Target, the ImmA/IrrE family metallo-endopeptidase from Carnobacterium maltaromaticum: MTTNRSNIIKNTINNNFKKFGTYDPFLLAKNLKVRIEYCQFNGNPLGKAFCHDVFPTIMLDYSIKNDPQEFFICAHELCHILNHSHAKSLYKLNQFAKANMEIEANYFASELVIEDFKQSYNKYPDNFEEIQKNYGVPNNLIENFF

Starting binder, an antibody Fv: VH: QVQLQESGPGLVKPSETLSLTCTVSGGNLSHGRFSWGWIRQPPGKGLEWIGSINGRGNTYYNPSLKSRVTISVDTSKNQFSLKMNSMTAADTAVYYCARAAKVRSPSLGGGTSIPIEYWGQGTLVTVSS VL: QSALTQPPSVSGAPGQRVAISCTGSSAYNLANKAVHWYQQLPRTAPKLLIYGNNKRPSGVPDRFSGSQSGTSASLVITGLQPEDEADYFCQSYDSSTRAFVFGTGTKVTVL

Co-folded model of the target and the binder:
């Protein structure tokens, strides 16, 4: 992840907070007119972004409905809508471009988690267990937080 | 810091309606990770859940109280409220507002549970003529 | 309404171990359910002590522990201190009614 890309991601988050007063990706999606729908993907994938010009949509798997993980997955897909819509409309992507977009989407979701935790508990997380408890973030993303 | 403050009358006459308000500071009532609830405790007795409202406006009520309870939200004031009709002496209790969070429960294989993380200080409501 | 049964009281001397049981009924049991515990000091609001059967929130001493086995749950206090004198409530969530279900409460007395 480049310094330029991380600054673009942080600026997106900060600008949305100034406009809408929230880090909650479901409230952000509502304010940005992004649809959220639940689908039966049977756990694979947990979420998918459809970057339509008129009706951008986040699809979430039913297995995460009302589970803490829905925050992170929704945030991950919202990044694709906000920052990757041009690249995702291409029918052919190389594997490095796809991997970089996923790294950016995980970074975006992780930054929302950190700021949302701060707003919710008036402190930053002390350890990764607090993040796993409240957001269901997988262990392989610990480096995004610490 | 997130704080919850109950307000409302301490005395209610029998058959009248109780109206309580919880003012939330340091939080957003529309946030999808949280549920906002009312719990009561008769003097010297245990805790009874009355009902809850989530960030999307869905309400859930104790089945034994559902016919006379309404929970609502005023997002502009960051407040949520309890109305309870047809009060009787049996409804005399300390009333608490609370914030519960959806969390992972390791003992359920990563399933979801909803512990109550923050409680207001409570307000005594006495039902008396 | 469903309730979870707790002993009305338990007691112990400072430094001792006490245990509080939390059991359901034939109509509602704790199998495969998360159990939370709350401590209520005299004239105060309850506070979360244990969540998800056995996890301690930040700031709760490790002398408090929880477990769940079969259809019952238990809170254990080791090294009992005078400030542990309080009421303790278990709680679970009934997904069929979407109701929070509390235990009957246990008073812990430090002798």
């Amino acid at each position: 992840m480049t310094t330029n890309r991380s600054n673009i991601i942080k600026n997106t988050i900060n600008n949305n907070f100034k406009k809408f007063g929230t880090y909650d990706p479901f409230l952000l999606a509502k304010n940005l007119k992004v649809r959220i729908e639940y689908c039966q993907f049977n756990g694979n994938p947990l979420g998918k972004a459809f970057c339509h010009d008129v009706f951008p949509t986040i699809m979430l798997d039913y297995s995460i409905k009302n589970d803490p993980q829905e925050f992170f997955i929704c945030a991950h897909e919202l990044c694709h809508i906000l920052n990757h819509s041009h690249a995702k409309s291409l029918y052919k992507l190389n594997q490095f471009a796809k991997a970089n977009m996923e790294i950016e989407a995980n970074y975006f979701a992780s930054e929302l988690v950190i700021e949302d935790f701060k707003q919710s508990y008036n402190k930053y997380p002390d350890n990764f267990e607090e993040i796993q408890k409240n957001y269901g973030v997988p262990n392989n993303l610990i480096e995004n937080f610490f | 810091q997130v704080q919850l403050q109950e307000s409302g009358p301490g005395l209610v006459k029998p058959s009248e309606t109780l109206s309580l308000t919880c003012t939330v500071s340091g939080g957003n009532l529309s946030h999808g990770r949280f549920s906002w609830g009312w719990i009561r405790q008769p003097p010297g007795k245990g805790l009874e859940w009355i009902g809850s409202i989530n960030g999307r406006g869905n309400t859930y009520y104790n089945p034994s109280l559902k016919s006379r309870v309404t929970i609502s939200v005023d997002t502009s004031k960051n407040q949520f409220s309890l109305k309870m009709n047809s009060m009787t002496a049996a409804d005399t209790a300390v009333y608490y507002c609370a914030r519960a969070a959806k969390v992972r429960s390791p003992s359920l294989g990563g399933g979801t549970s909803i512990p109550i993380e923050y409680w207001g200080q409570g307000t005594l409501v006495t039902v008396s003529s | 309404q469903s309730a979870l049964t707790q002993p009305p009281s338990v007691s112990g001397a400072p430094g001792q171990r006490v245990a509080i049981s939390c059991t359901g009924s034939s109509a509602y049991n704790l199998a495969n359910k998360a159990v939370h515990w709350y401590q209520q000091l005299p004239r105060t609001a309850p506070k979360l002590l244990i969540y998800g059967n056995n996890k301690r929130p930040s700031g709760v001493p490790d002398r408090f522990s929880g477990s769940q086995s079969g259809t019952s749950a238990s809170l254990v206090i080791t090294g009992l201190q005078p400030e542990d004198e309080a009421d303790y409530f278990c709680q679970s969530y009934d997904s069929s009614t979407r109701a929070f279900v509390f235990g009957t409460g246990t008073k812990v007395t430090v002798l």

The site spans target helix residues, including Leu27, Pro68 to Phe71, Asp116, Ser120, Tyr121 and Lys133, and the loop residues Asp24 and Asp67. The starting binder meets it mainly through the heavy-chain loops CDR-H1 and CDR-H3. Numbering is sequential along each chain.

All structures and binding outcomes here are computed, and none comes from an assay. Each trial is compared with the reference, the best design so far, which changes only when substitutions are carried forward.

## Trial 1: heavy-chain Arg99Tyr

Heavy-chain Arg99, in CDR-H3, hydrogen-bonds to the backbone of target Ser120. With Arg99Tyr, the predicted outcome for binding is a large decline. The variant cannot be placed reliably on the target, so its contacts are unknown. A rigid ring may be unable to reproduce the reach of arginine.

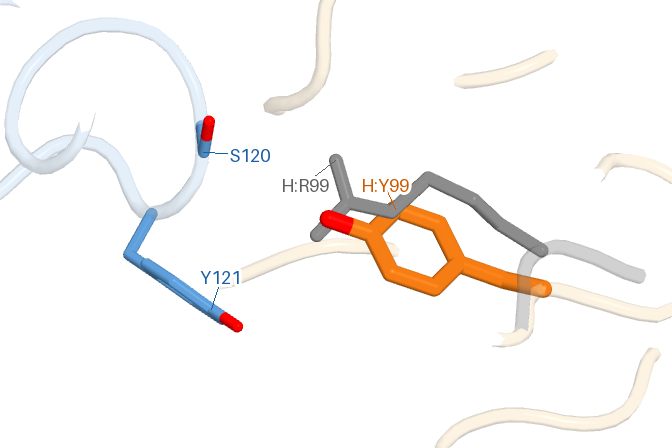
Heavy-chain Arg99Tyr, with the old side chain in gray, the new one in orange, and target Ser120 and Tyr121 in blue. The close-ups each come from a single predicted structure, whose polar contacts are dashed; the description keeps to bonds found in a majority of the models.

## Trial 2: heavy-chain Arg56Thr/Glu117Asp

Heavy-chain Arg56, in CDR-H2, grazes target Phe26. Heavy-chain Glu117, in CDR-H3, lies against target Tyr121, hydrogen-bonds to it and forms a salt bridge with Lys133. The binder with Arg56Thr/Glu117Asp is expected to bind far less avidly than the reference. No dependable bound structure emerges. Aspartate keeps the charge but may fall short of these partners, although either substitution could be responsible.

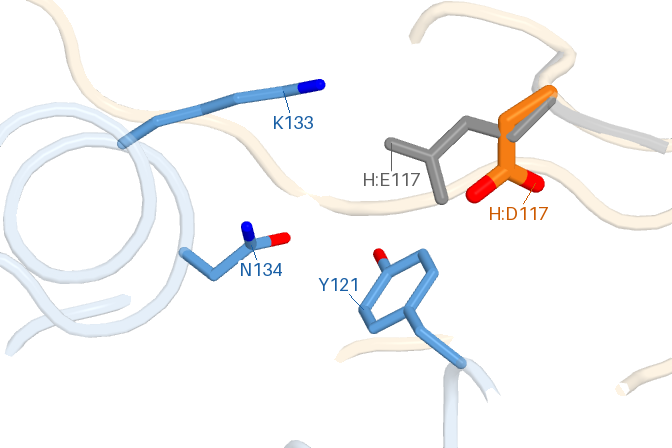
Heavy-chain Glu117Asp, overlaid on the earlier design's pose, with target Tyr121 and Lys133.

## Trial 3: heavy-chain Arg33Tyr/Arg104Thr

Heavy-chain Arg33, in CDR-H1, rests against target Phe71 and Tyr135, pairs with Asp116 and hydrogen-bonds to Ser120 and Tyr135. Heavy-chain Arg104, in CDR-H3, pairs with target Asp67, contacts Pro68 and Gly136, and hydrogen-bonds to Gln69 and, backbone to backbone, Lys133. In brief, the prediction for Arg33Tyr/Arg104Thr is much worse. The binding mode becomes uncertain, plausibly because neither replacement offers the aspartates a positive charge.

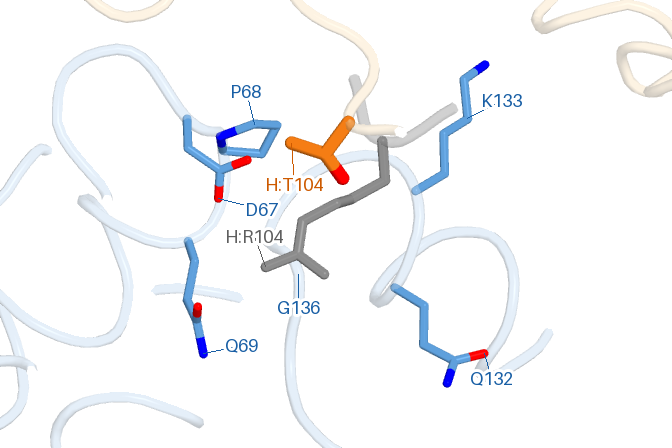
Heavy-chain Arg104Thr, overlaid on the earlier design's pose, with target Asp67, Pro68, Gln69 and Lys133.

## Trial 4: heavy-chain Ser30Gly/Val103Glu

Heavy-chain Ser30, in CDR-H1, sits against target Leu27, and heavy-chain Val103, in CDR-H3, against target Lys133. Ser30Gly/Val103Glu greatly weakens predicted binding. The model finds no trustworthy placement. Glycine may loosen its loop, or glutamate may be costly to bury even near a lysine, and the trial does not separate these effects.

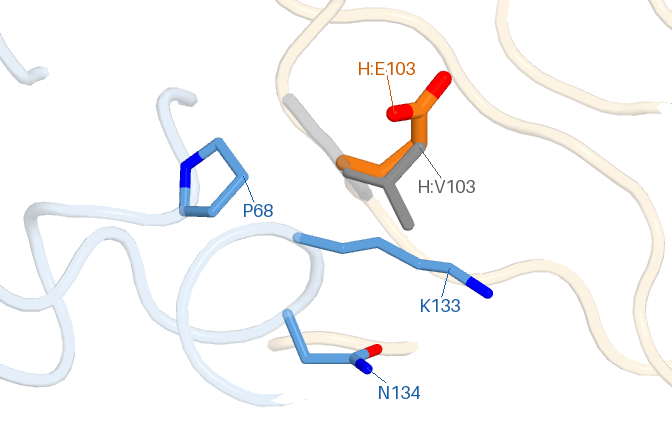
Heavy-chain Val103Glu with target Pro68, Lys133 and Asn134.

## Trial 5: heavy-chain Ser30Thr

Ser30Thr adds a methyl group to the heavy-chain serine that contacts target Leu27. The modelled interface is plausibly about as stable as before, and the reference stands. Threonine only brushes the leucine, which suggests that the methyl adds no useful packing.

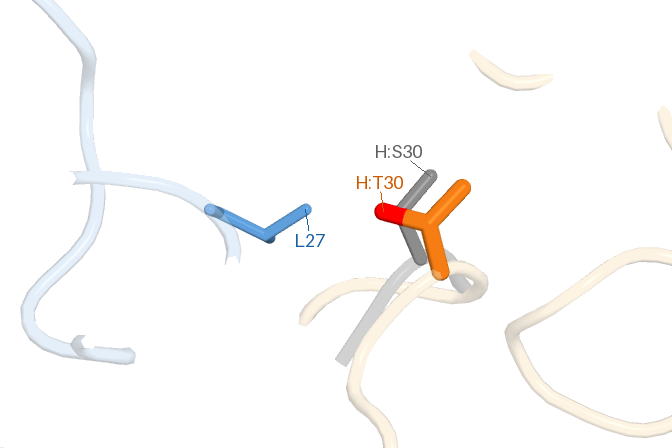
Heavy-chain Ser30Thr with target Leu27.

## Trial 6: heavy-chain Arg33Glu/Val103Pro

Arg33Glu/Val103Pro reverses the heavy-chain charge facing target Asp116 and puts proline in place of the valine beside target Lys133. The computed outcome is a steep decline in binding. No bound arrangement is well supported. Repulsion between glutamate and the target aspartate is a likely contributor, and proline may also distort CDR-H3.

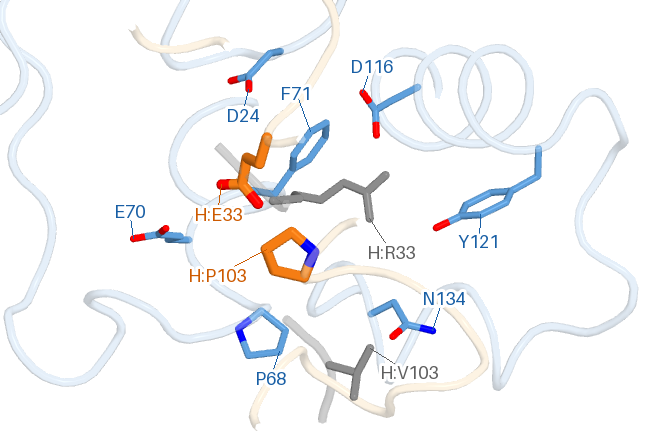
Heavy-chain Arg33Glu/Val103Pro with target Pro68, Phe71, Asp116 and Asn134.

## Trial 7: light-chain Tyr51Trp

Light-chain Tyr51 is a framework residue that lies against target Lys133. The binder with Tyr51Trp is predicted to bind far more avidly than the reference, and the substitution is carried forward. Tryptophan contacts the same lysine, so no new partner explains the gain. Its larger, electron-rich ring may better cover the lysine's aliphatic stem or attract its charge.

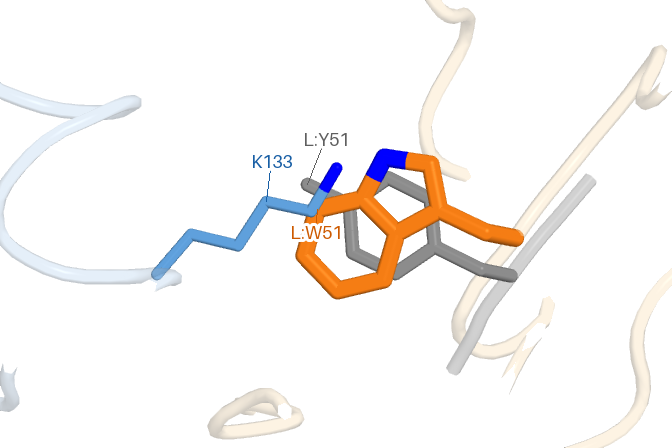
Light-chain Tyr51Trp with target Lys133.

## Trial 8: heavy-chain Ser30Glu/Gly32Val

In CDR-H1, heavy-chain Ser30 contacts target Leu27, and the backbone of heavy-chain Gly32 hydrogen-bonds to target Asp24. In a word, the prediction for Ser30Glu/Gly32Val is better, and both substitutions join the reference.

Both earlier contacts persist, while the glutamate adds a salt bridge to target Lys30 and the valine settles against target Asp24 and Phe26. Heavy-chain Arg56 now hydrogen-bonds to target Tyr38 and Asn66 and pairs with Glu70, though heavy-chain His31 loses its packing with target Asp116. The broader interface probably accounts for the gain, which cannot be assigned to either substitution alone.

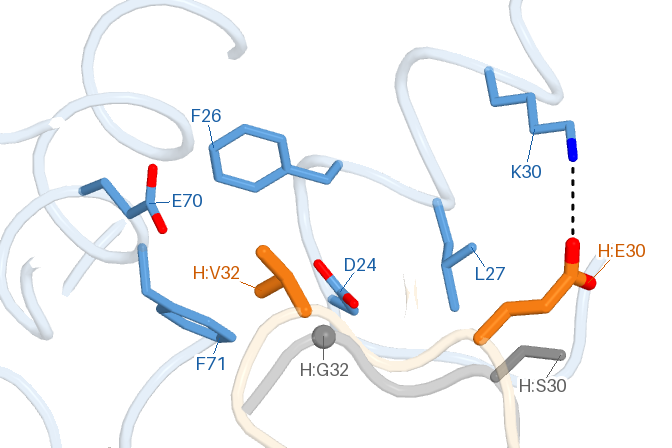
Heavy-chain Ser30Glu/Gly32Val with target Asp24, Phe26, Leu27 and Lys30.

## Trial 9: heavy-chain His31Phe

Heavy-chain His31, in CDR-H1, rests against target Asp24 and Phe71 and hydrogen-bonds to Asp116. His31Phe sharply weakens computed binding. Phenylalanine makes none of these contacts and meets target Gln119 instead. A position near two aspartates appears to need a polar group, which the phenyl ring lacks.

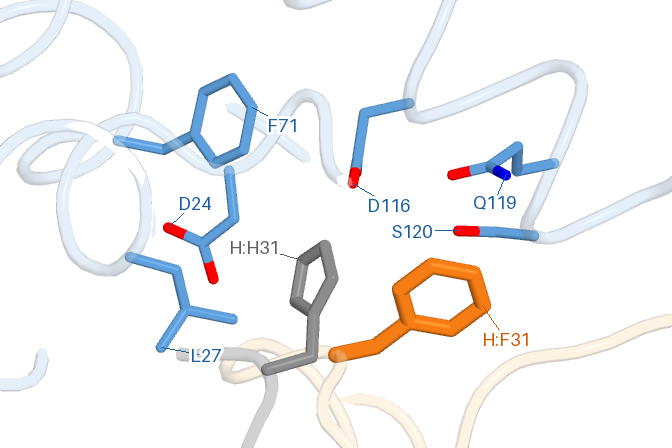
Heavy-chain His31Phe with target Asp24, Phe71, Asp116 and Gln119.

## Trial 10: heavy-chain Arg33Ala/Arg99Lys

Heavy-chain Arg33 engages target Phe71, Asp116, Ser120 and Tyr135, whereas heavy-chain Arg99 now only skims target Ser120 and Tyr121. After Arg33Ala/Arg99Lys, the interface is predicted to be far less stable. The complex cannot be modelled with confidence. Alanine could not sustain the arginine's network, which is a likely cause, but the lysine may contribute too.

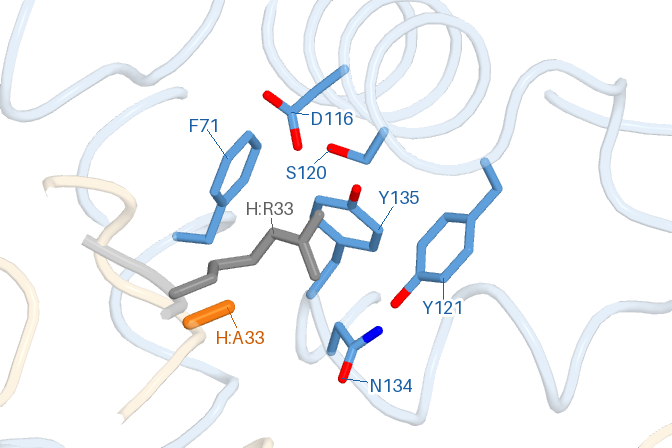
Heavy-chain Arg33Ala with target Phe71, Asp116, Ser120 and Tyr135.

## Trial 11: heavy-chain Lys102Thr/Thr112Tyr

In CDR-H3, heavy-chain Lys102 lies along target Asn66 and Pro68 and pairs with Glu70. Heavy-chain Thr112 hydrogen-bonds to target Asp67 and contacts Pro68. With Lys102Thr/Thr112Tyr, the predicted outcome for binding is a decline.

The new threonine retains only target Pro68, and the tyrosine leans on target Asn66. Heavy-chain Glu117 loses its salt bridge to target Lys133, while heavy-chain Arg33 gains a hydrogen bond to target Asn134 and light-chain Lys55 reaches target Glu129. The combined polar losses, or the difficulty of fitting a bulky ring, may outweigh these additions.

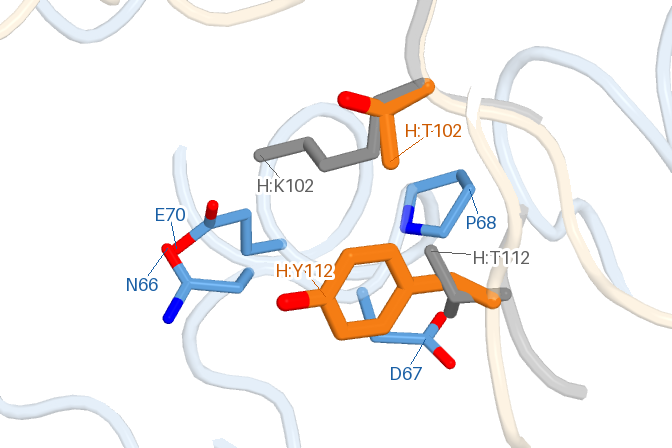
Heavy-chain Lys102Thr/Thr112Tyr with target Asn66, Asp67, Pro68 and Glu70.

## Trial 12: heavy-chain Val32Phe/Arg99Gln

Heavy-chain Val32 fits against target Asp24 and Phe26, with a backbone hydrogen bond to the former, and heavy-chain Arg99 lightly contacts target Ser120 and Tyr121. The binder with Val32Phe/Arg99Gln is expected to bind much less avidly than the reference. Its position on the target is unresolved. Phenylalanine may be too large for the space, or the arginine may matter more than its sparse contacts imply.

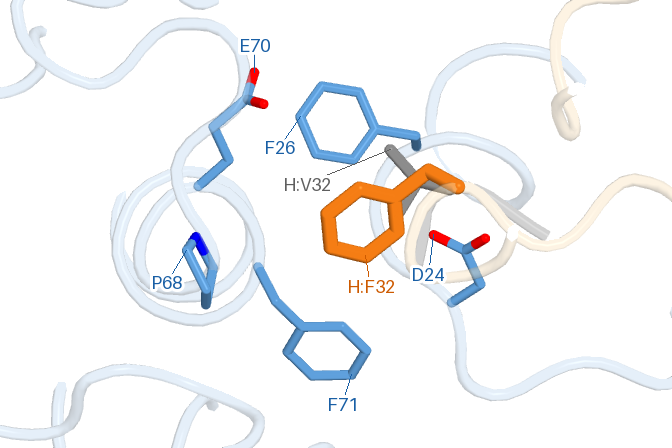
Heavy-chain Val32Phe with target Asp24, Phe26, Glu70 and Phe71.

## Trial 13: heavy-chain Gly26Glu/Pro115Leu

Heavy-chain Gly26, in CDR-H1, just reaches target Gln119, and heavy-chain Pro115, in CDR-H3, has no consistent target partner. The predicted verdict on Gly26Glu/Pro115Leu is better, and both substitutions are carried forward.

The glutamate hydrogen-bonds to target Asn122, and the leucine grazes target Lys133. Heavy-chain Asn28 takes over from heavy-chain Glu30 against target Leu27, and light-chain Lys55 meets target Glu129. Heavy-chain Arg104 leaves target Gly136, and heavy-chain Glu117 loses its salt bridge. The gain may reflect the new hydrogen bond, a change in loop shape on replacing glycine and proline, or both.

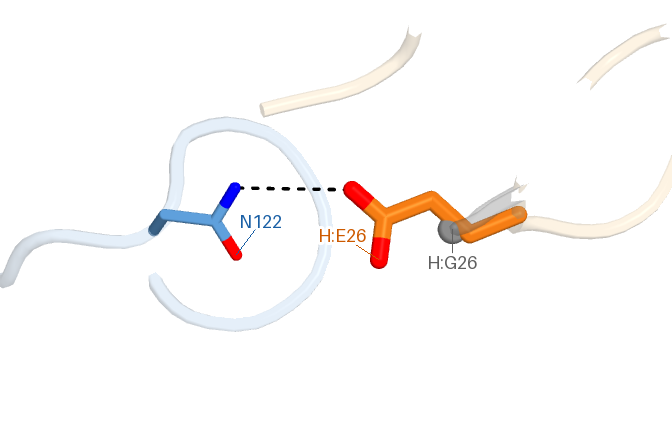
Heavy-chain Gly26Glu with target Asn122.

## Trial 14: heavy-chain Lys102Arg

Heavy-chain Lys102 contacts target Asn66 and Pro68 and forms a salt bridge with Glu70. Lys102Arg leaves predicted binding essentially as it is and is not adopted. Arginine preserves these interactions and adds packing against target Glu70, so the two long cations seem interchangeable here.

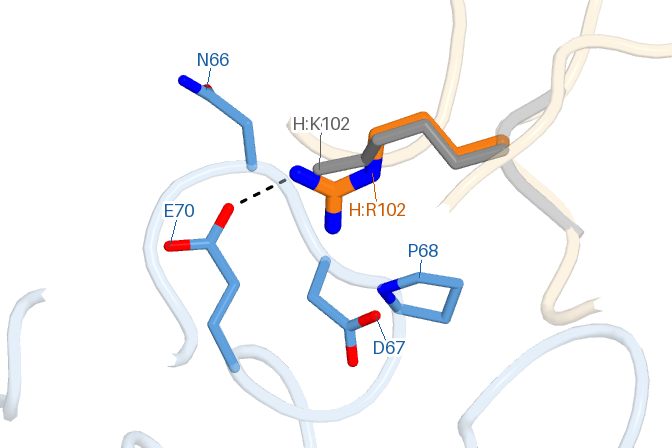
Heavy-chain Lys102Arg with target Asn66, Pro68 and Glu70.

## Trial 15: heavy-chain Glu30Asp/Phe34Asn

In CDR-H1, heavy-chain Glu30 pairs with target Lys30, and heavy-chain Phe34 rests on target Ser120. After Glu30Asp/Phe34Asn, the modelled interface is plausibly far less stable.

The aspartate contacts target Leu27 without forming the salt bridge, and the asparagine finds no lasting partner. Hydrogen bonds disappear between heavy-chain Arg99 and target Ser120, and between heavy-chain Thr112 and target Asp67, although the latter pair stays in contact. Removing the aromatic ring may unsettle neighbouring loops, but its effect is not isolated.

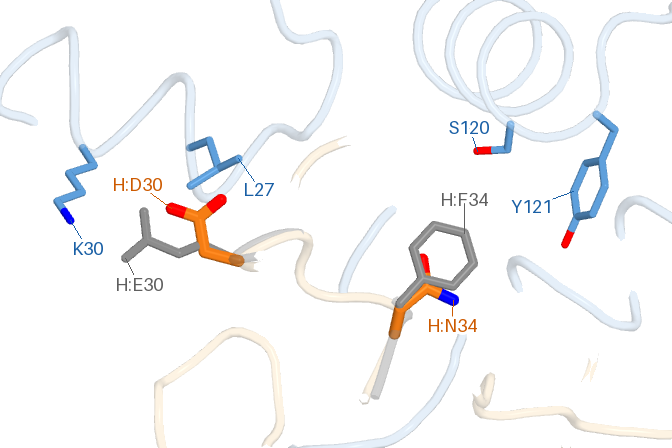
Heavy-chain Glu30Asp/Phe34Asn with target Leu27, Lys30 and Ser120.

## Trial 16: heavy-chain Glu30Tyr/Arg104Lys

Heavy-chain Glu30 pairs with target Lys30, while heavy-chain Arg104 pairs with target Asp67 and shares a backbone hydrogen bond with Lys133. The binder with Glu30Tyr/Arg104Lys is predicted to bind about as avidly as the reference, which is retained.

Lysine keeps both of the arginine's interactions and lies against target Asp67 and Pro68. Tyrosine only brushes target Asp24 and Leu27, and heavy-chain Arg33 gains a hydrogen bond to target Tyr121. The salt bridge to target Lys30 thus seems dispensable, unless the other changes compensate.

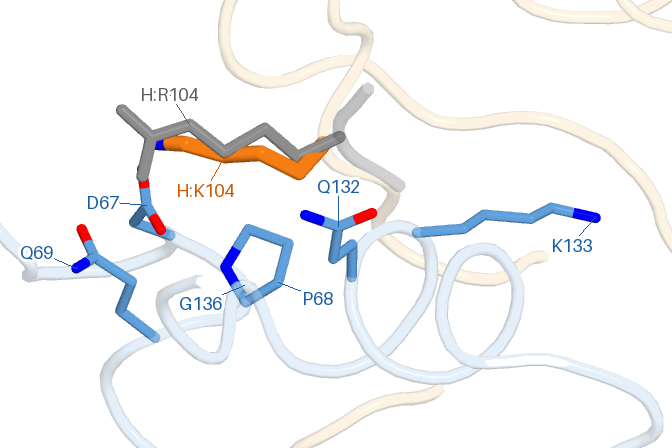
Heavy-chain Arg104Lys with target Asp67, Pro68 and Lys133.

## Trial 17: heavy-chain Arg56Lys/Lys102His

Heavy-chain Arg56 and Lys102 both pair with target Glu70. The first also hydrogen-bonds to target Tyr38 and Asn66, and the second contacts target Asn66 and Pro68. Arg56Lys/Lys102His leaves computed binding about the same and is not carried forward.

The new lysine reproduces the arginine's contacts. Histidine makes only glancing contact with target Pro68, Lys133 and Asn134, and heavy-chain Thr112 releases target Asp67 and Pro68. The contacts do not explain why these losses cost so little, though one cation may be enough for target Glu70.

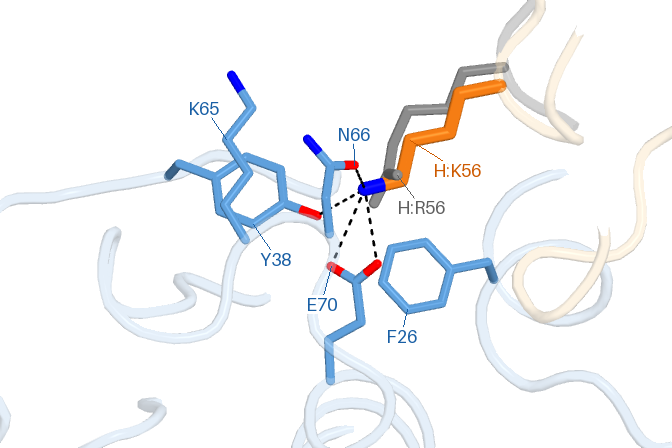
Heavy-chain Arg56Lys with target Tyr38, Asn66 and Glu70.

## The resulting design and the target's preferences

The best design overall is that of trial 13, combining light-chain Tyr51Trp with heavy-chain Gly26Glu/Ser30Glu/Gly32Val/Pro115Leu. It is predicted to bind far better than the starting binder, and its interface is modelled with confidence.

Its sequence: VH: QVQLQESGPGLVKPSETLSLTCTVSEGNLEHVRFSWGWIRQPPGKGLEWIGSINGRGNTYYNPSLKSRVTISVDTSKNQFSLKMNSMTAADTAVYYCARAAKVRSPSLGGGTSILIEYWGQGTLVTVSS VL: QSALTQPPSVSGAPGQRVAISCTGSSAYNLANKAVHWYQQLPRTAPKLLIWGNNKRPSGVPDRFSGSQSGTSASLVITGLQPEDEADYFCQSYDSSTRAFVFGTGTKVTVL

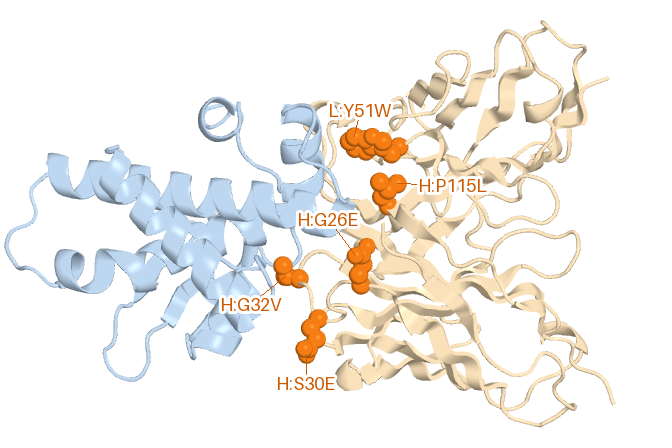
The whole final complex, with the target in pale blue, the binder in pale orange and the substituted side chains as orange spheres.

The predictions favor an interface built on CDR-H1, with polar heavy-chain His31 and cationic Arg33 facing target Asp116 and Phe71, and aromatic heavy-chain Phe34 and Arg99 beside target Ser120. Of these, only heavy-chain His31 and Arg99 are tested alone. The clearest single predicted gain comes from a large aromatic side chain, light-chain Trp51, against target Lys133. Compact heavy-chain Val32 near target Phe26 and heavy-chain Glu26 near target Asn122 are also favored, each as part of a pair.

The acidic target residues Asp67 and Glu70 appear suited to cations at heavy-chain positions 104 and 56, where arginine or lysine serves. Heavy-chain positions 30 and 102 tolerate some variety.

The predictions argue against replacing heavy-chain Arg33 or Arg99, or putting a nonpolar ring at heavy-chain position 31. On the weaker evidence of paired substitutions, they also disfavor a bulky ring at heavy-chain position 32 or 112, loss of the ring at 34, threonine at 56, 102 or 104, glutamate or proline at 103, and a shorter acid at 30 or 117.